Scientist: The target is a cupin type-2 domain-containing protein: MTQHKEVKKEWGKEEWITNRDYCGKKLTLNKGFRCSMHYHKNKDETFYILKGRVLMETNNEKRIMLPGDSILITPNTKHRFTGLEDSEIMEFSTHHEDSDSYRDELSGKVDLDKLDLK

The starting binder is: QSARFRRALAKIESLAKSGTNNQLIQAVDDYLEELSFLPGYTPAEIAEEEEGYQELKAIVAKILAKRKAQ

The two are predicted to dock like this:
């Protein structure tokens, strides 16, 4: 039985609701922060924006996402989210393992005035 | 530097030799998560541990940059 847990991140936090054959997380994403650009070999996931304003980068594309927007991220798709405002995101996915993440950069703060949002 | 910091540094040094980029990044993430649950720490002690987090992050950033250059 998977217990509800919180995972602190530099960009905010993850609240793990369940992690069975399916996984549910609530992400709190602080304004001016981003996660690492990363991909998964196994995890198939959908992000759904509850609150705020999120820049979602996938491979070479970018999209500003608002409350009610969602995006499917399939295995091997590089992605990174950036909080343009304080945001809340639901993650719905297949089973999550930390070892199924492929990252070459740390997460951190970003200067929003320097982002290319075109 | 705390014993927790020294253990995390030793883990990162070991991963620098034999670990993946993700394992290095995860070690830094784990250190940050643990910081949130340090009972009995004063605000000054928490601030010192946060400085330790930034030091570990800088060390891993240097390792990642070196690997990328190779």
């Amino acid at each position: 039985m998977t217990q509800h847990k919180e995972v602190k991140k530099e960009w905010g936090k993850e609240e793990w609701i369940t992690n069975r054959d399916y996984c549910g997380k609530k992400l709190t994403l602080n304004k001016g922060f981003r996660c690492s650009m990363h991909y998964h070999k196994n995890k198939d996931e959908t992000f759904y924006i509850l609150k705020g304003r999120v820049l979602m980068e996938t491979n070479n594309e970018k999209r500003i996402m608002l409350p009610g927007d969602s995006i499917l991220i399939t295995p091997n798709t590089k992605h990174r989210f950036t909080g343009l405002e304080d945001s809340e995101i639901m993650e719905f996915s297949t089973h999550h393992e930390d070892s199924d993440s492929y990252r070459d950069e740390l997460s951190g703060k970003v200067d929003l005035d320097k982002l290319d949002l075109k | 530097q705390s014993a927790r910091f020294r253990r995390a540094l030793a883990k990162i040094e070991s991963l620098a030799k034999s670990g993946t980029n993700n394992q290095l990044i995860q070690a830094v993430d784990d250190y940050l998560e643990e910081l949130s649950f340090l009972p009995g720490y004063t605000p000054a002690e928490i601030a010192e541990e946060e400085e330790g987090y930034q030091e570990l992050k800088a060390i891993v950033a240097k390792i990642l940059a070196k690997r990328k250059a190779q």

Colleague: All the structures and binding effects here are computed predictions, not laboratory measurements.

Scientist: I'm curious whether replacing the binder's N with H at position 22 and V with I at position 60 leaves the target bound more firmly.

Colleague: No, it is predicted to bind less firmly. H22 keeps a hydrogen bond to the target's S101 backbone but loses those to D98 and R103, while I60 still rests against target L106. The lost bonds may be responsible, though neither replacement is tested alone. The starting binder remains the working design.

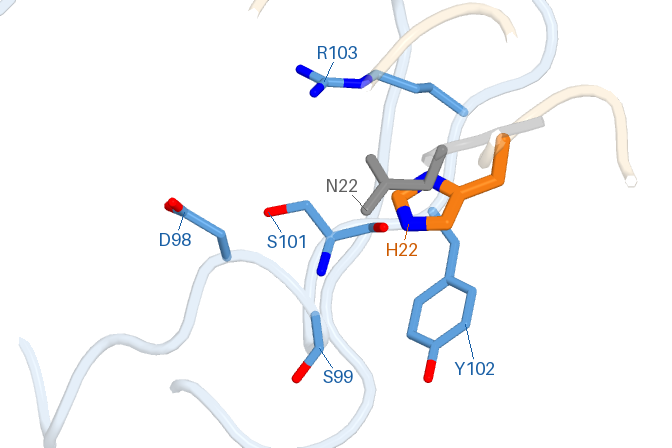
N to H at position 22 near target D98, S101 and R103, with the old side chain gray, the new one orange and target residues blue. These views use one predicted model apiece and draw its polar contacts as dashes; the text follows the consensus of the predictions, so the two can differ.

Scientist: Does it hurt to change N to G at position 21, I to L at 25, E to T at 33 and L to R at 64?

Colleague: Yes, predicted binding suffers badly. Originally, N21 hydrogen-bonds to target D104 and I25 nestles against target R103, E105 and L106. The variant cannot be placed reliably, so its contacts offer no explanation.

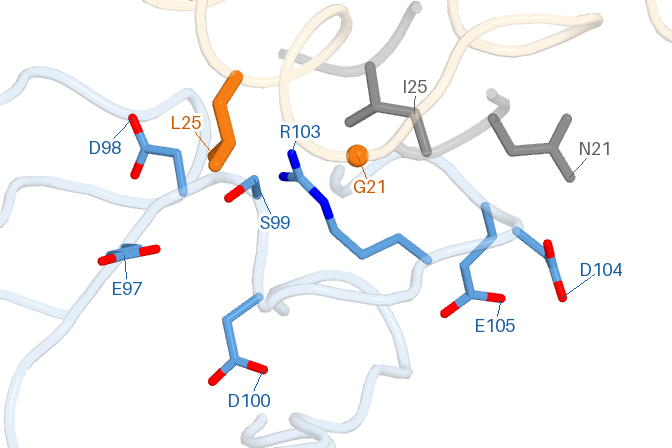
I to L at position 25 and N to G at 21, overlaid on the earlier pose near target R103, D104 and E105.

Scientist: Does binding survive I to L at position 25, D to N at 29, L to I at 32 and S to K at 36?

Colleague: No, it is predicted to weaken sharply, with no dependable bound arrangement. D29 forms salt bridges with target K9 and R103, which neutral asparagine cannot do, but the other replacements may matter too.

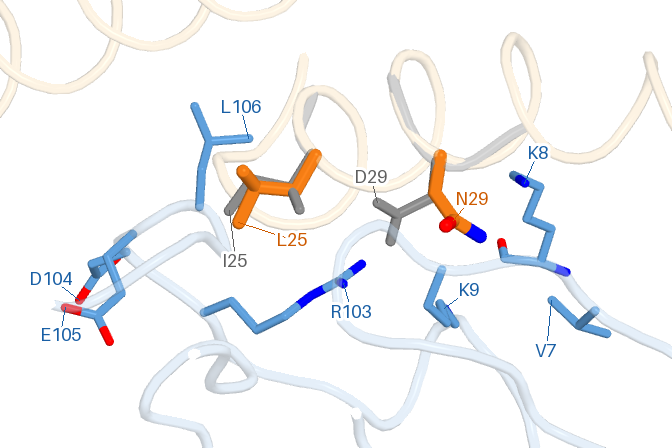
I to L at position 25 and D to N at 29, overlaid on the earlier pose near target K9, R103 and L106.

Scientist: Does L to D at position 32 alone hold the target more firmly?

Colleague: No, far less firmly in the prediction, and its placement is uncertain. L32 lies against target K8 and K9. An acid might seem suited to lysines, but this spot probably needs nonpolar packing against their hydrocarbon stems.

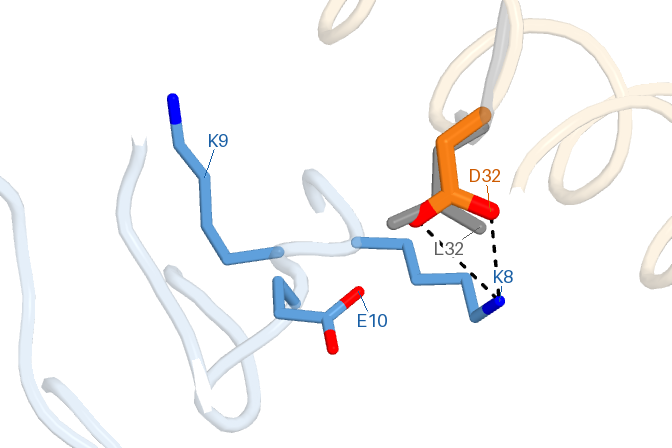
L to D at position 32 beside target K8, K9 and E10.

Scientist: Is binding hurt by N to I at position 22, I to N at 25, L to W at 32 and E to R at 33?

Colleague: Yes, the predicted loss is large, and no convincing complex emerges. Position 22 gives up its hydrogen-bonding side chain, 25 turns polar, 32 grows bulky and 33 reverses charge. Any of these could contribute.

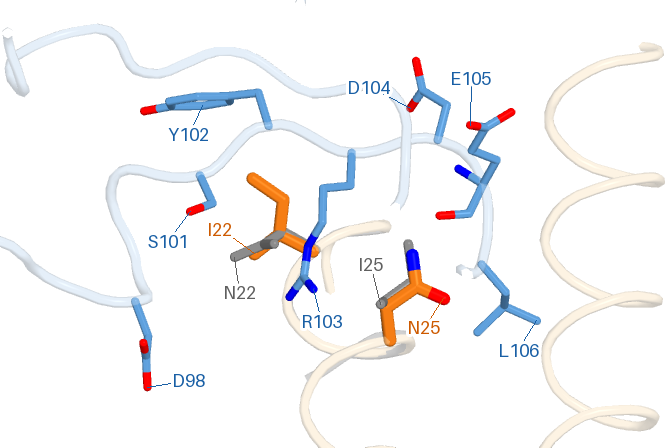
N to I at position 22 and I to N at 25, overlaid on the earlier pose near target D98, S101, R103 and L106.

Scientist: Does binding withstand N to H at position 21, Q to K at 26, D to Q at 29 and E to L at 33?

Colleague: No, computed binding falls steeply, leaving the new contacts unknown. Q26 and D29 both engage target R103, so adding a positive charge and removing a negative one there is plausibly unfavorable.

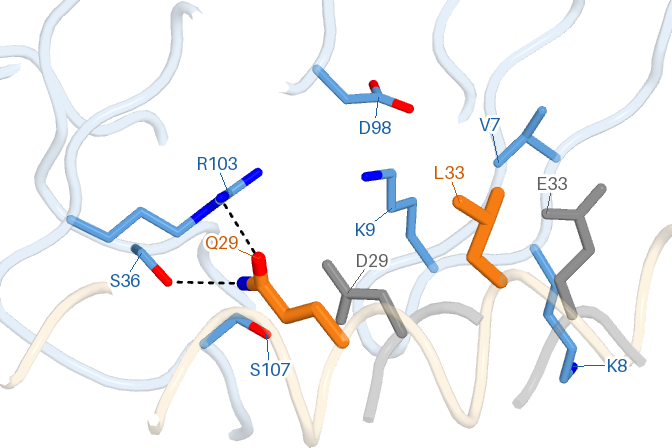
D to Q at position 29 and E to L at 33, near target V7, K9 and R103.

Scientist: I'd like your insight on whether N to R at position 22 gives a firmer hold.

Colleague: No, the predicted hold is weaker. R22 reaches the backbone of target S99 and S101 but gives up asparagine's hydrogen bonds to D98 and R103. Histidine loses the same bonds, suggesting that a small amide fits this loop better.

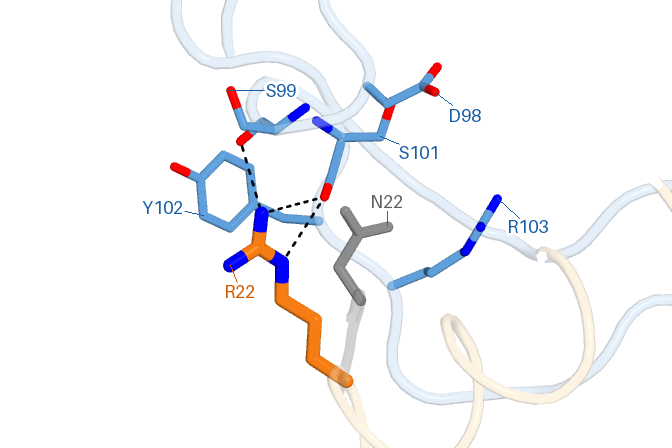
N to R at position 22 beside target D98, S99, S101 and R103.

Scientist: Does I to E at position 25, with L to I at 32, hurt binding?

Colleague: Yes, severely in the prediction, which yields no trustworthy placement. Glutamate puts charge where I25 packs against target E105 and L106, and isoleucine reshapes the side chain facing target K8 and K9. Their effects cannot be separated.

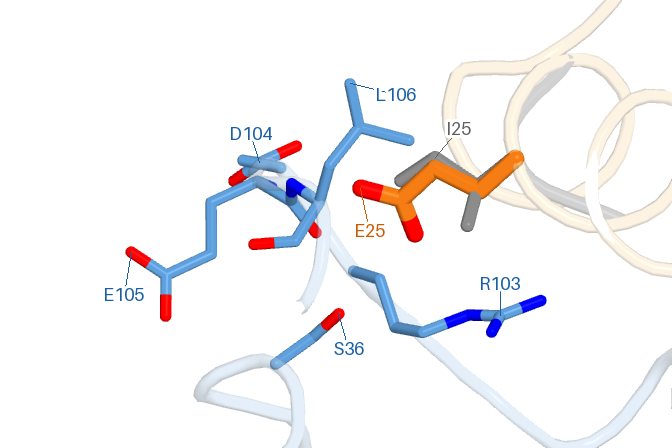
I to E at position 25, overlaid on the earlier pose near target R103, E105 and L106.

Scientist: Does binding stay intact with N to S at position 21, E to D at 33, Q to R at 54 and L to I at 64?

Colleague: Yes, and it is predicted to improve, making this the working design. D33 keeps its contact with target V7 and adds a hydrogen bond to the K8 backbone. S21 touches target D104 without the former hydrogen bond, while I64 and the binder's unchanged K68 now engage D104 too. R54 has no steady partner in this structure. No single replacement can take the credit from this variant.

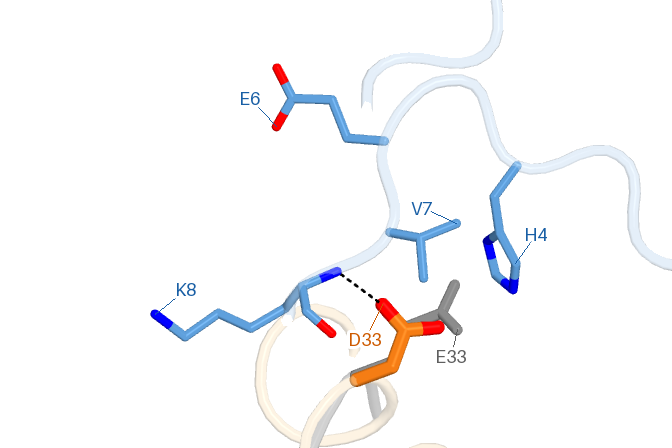
E to D at position 33 beside target V7 and K8.

Scientist: Is the target bound more firmly after changing just D back to E at position 33?

Colleague: No, less firmly, as modelled. E33 gains a salt bridge with target K9 but loses the K8 backbone bond and approaches the negatively charged target D98. The binder's N22 also loses contacts. The shorter acid apparently fits better, and it stays.

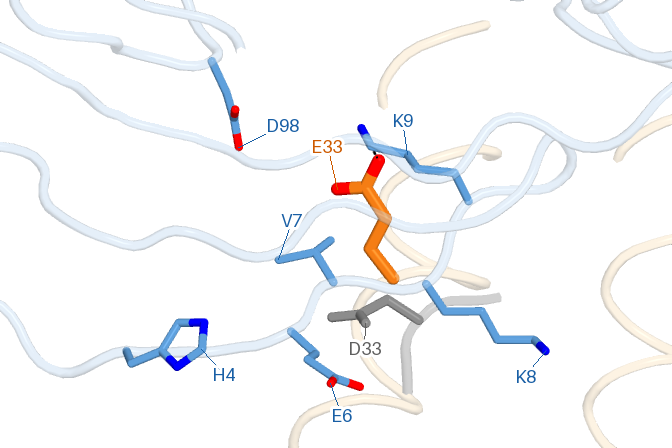
D to E at position 33 near target V7, K8, K9 and D98.

Scientist: Does Q to N at position 26 hurt binding?

Colleague: Yes, predicted binding weakens. N26 still hydrogen-bonds to target R103 but no longer lies against D98. Glutamine's extra carbon probably lets it reach both.

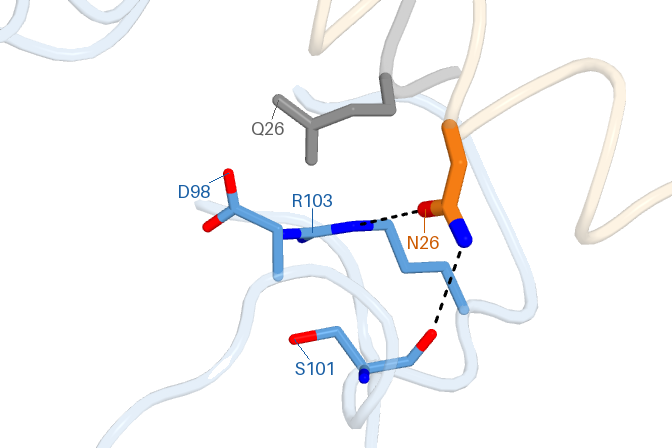
Q to N at position 26 beside target D98, S101 and R103.

Scientist: Does binding survive L to N at position 32, K to Q at 57, V to F at 60 and K to Y at 68?

Colleague: No, it is expected to be far weaker, with no reliable binding position. The variant removes L32's nonpolar side chain and the lysines that form salt bridges with target E10 and D104, so several causes are plausible.

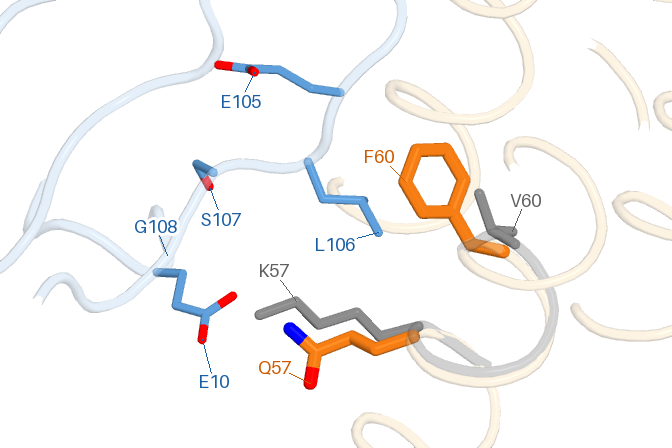
K to Q at position 57 and V to F at 60, overlaid on the earlier pose near target E10, L106 and S107.

Scientist: I wonder whether F to Y at position 37, with I to L at 46, holds the target more firmly.

Colleague: Yes, more firmly by prediction, and both enter the working design. F37 has no lasting target contact, whereas Y37, with its added hydroxyl, hydrogen-bonds to the target's E6 backbone. Position 46 makes no steady contact either way. The new bond is a possible explanation, though the replacements are only tested together.

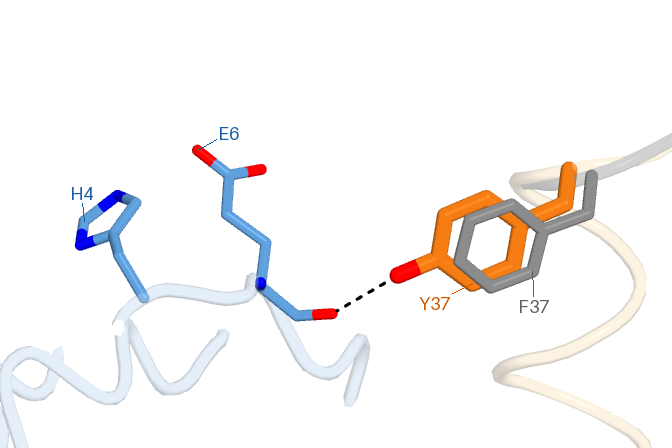
F to Y at position 37 beside target H4 and E6.

Scientist: Does K to R at position 57 harm binding?

Colleague: No, it is predicted to help, and it is carried forward. R57 keeps the contact with target L106 and the hydrogen bond to the S107 backbone, but packs against E10 where lysine forms a salt bridge. Arginine's broad end may fit better between these loops, though the contacts do not clearly explain the gain.

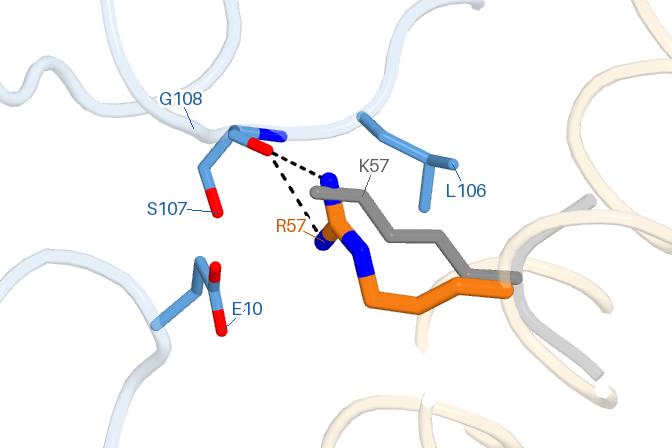
K to R at position 57 beside target E10, L106 and S107.

Scientist: Does binding come through S to D at position 21 and Q to N at 26 intact?

Colleague: No, it weakens in the prediction. D21 touches target D104 as serine does, though it brings a like charge. N26 again loses contact with target D98, echoing its result alone.

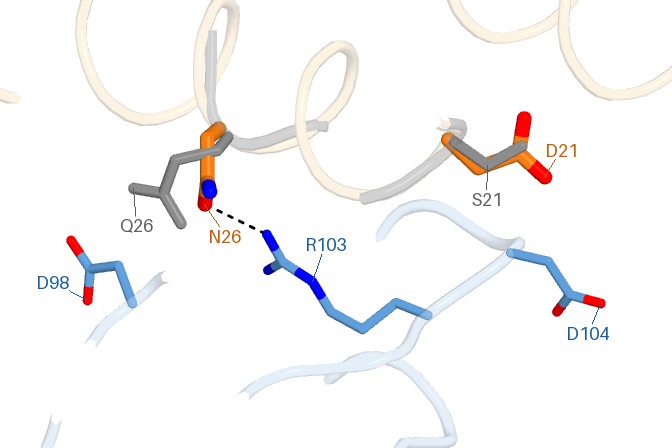
Q to N at position 26 and S to D at 21, near target D98, R103 and D104.

Scientist: Do A to F at position 61 and K to N at 68 leave the target more firmly bound?

Colleague: No, predicted binding is about as firm, so the working design stands. F61 packs against target L106, which alanine only grazes. N68 keeps the hydrogen bond to the target's D104 backbone but loses lysine's salt bridge and packing. Gain and loss may cancel.

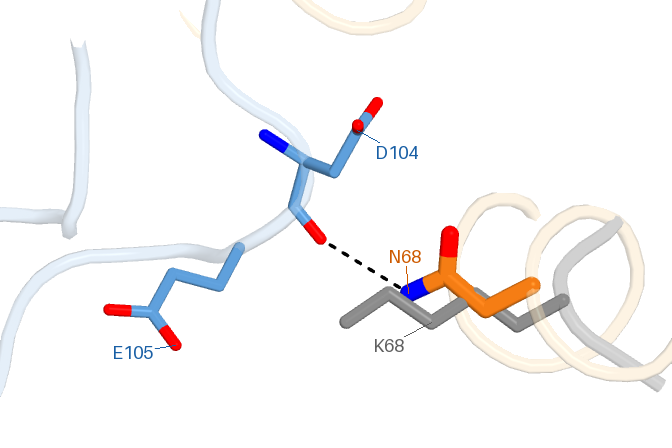
K to N at position 68 beside target D104 and E105.

Scientist: Which design is best overall?

Colleague: The one carrying S21, D33, Y37, L46, R54, R57 and I64, which is predicted to bind far better than the start, with a confidently modelled interface: QSARFRRALAKIESLAKSGTSNQLIQAVDDYLDELSYLPGYTPAELAEEEEGYRELRAIVAKIIAKRKAQ

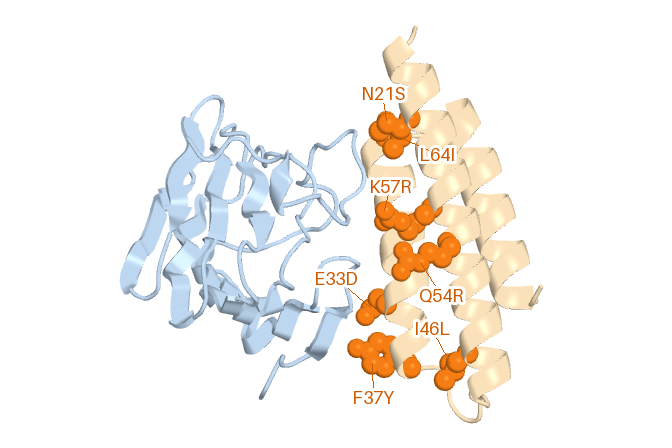
The final complex, with the target pale blue, the binder pale orange and side chains that differ from the start as orange spheres.

Scientist: What does this target want from a binder?

Colleague: On the binder's second helix, the predictions favor the amides N22 and Q26 for the target loop from D98 to R103, nonpolar L32 against target K8 and K9, and the short acid D33 for the K8 backbone. Nonpolar I25, acidic D29 between target K9 and R103, and hydrogen-bonding Y37 also carry the interface, though they are only varied in combinations.

On the third helix, they favor R57 against target E10 and L106. In the final model, the binder's Y53 hydrogen-bonds to E10 and R54 forms a salt bridge with it, while I64 and K68 meet target D104.

The predictions argue against enlarging position 22, shortening 26, putting an acid at 32 or lengthening the acid at 33. Every variant that replaces I25, D29 or L32 is predicted to bind far worse.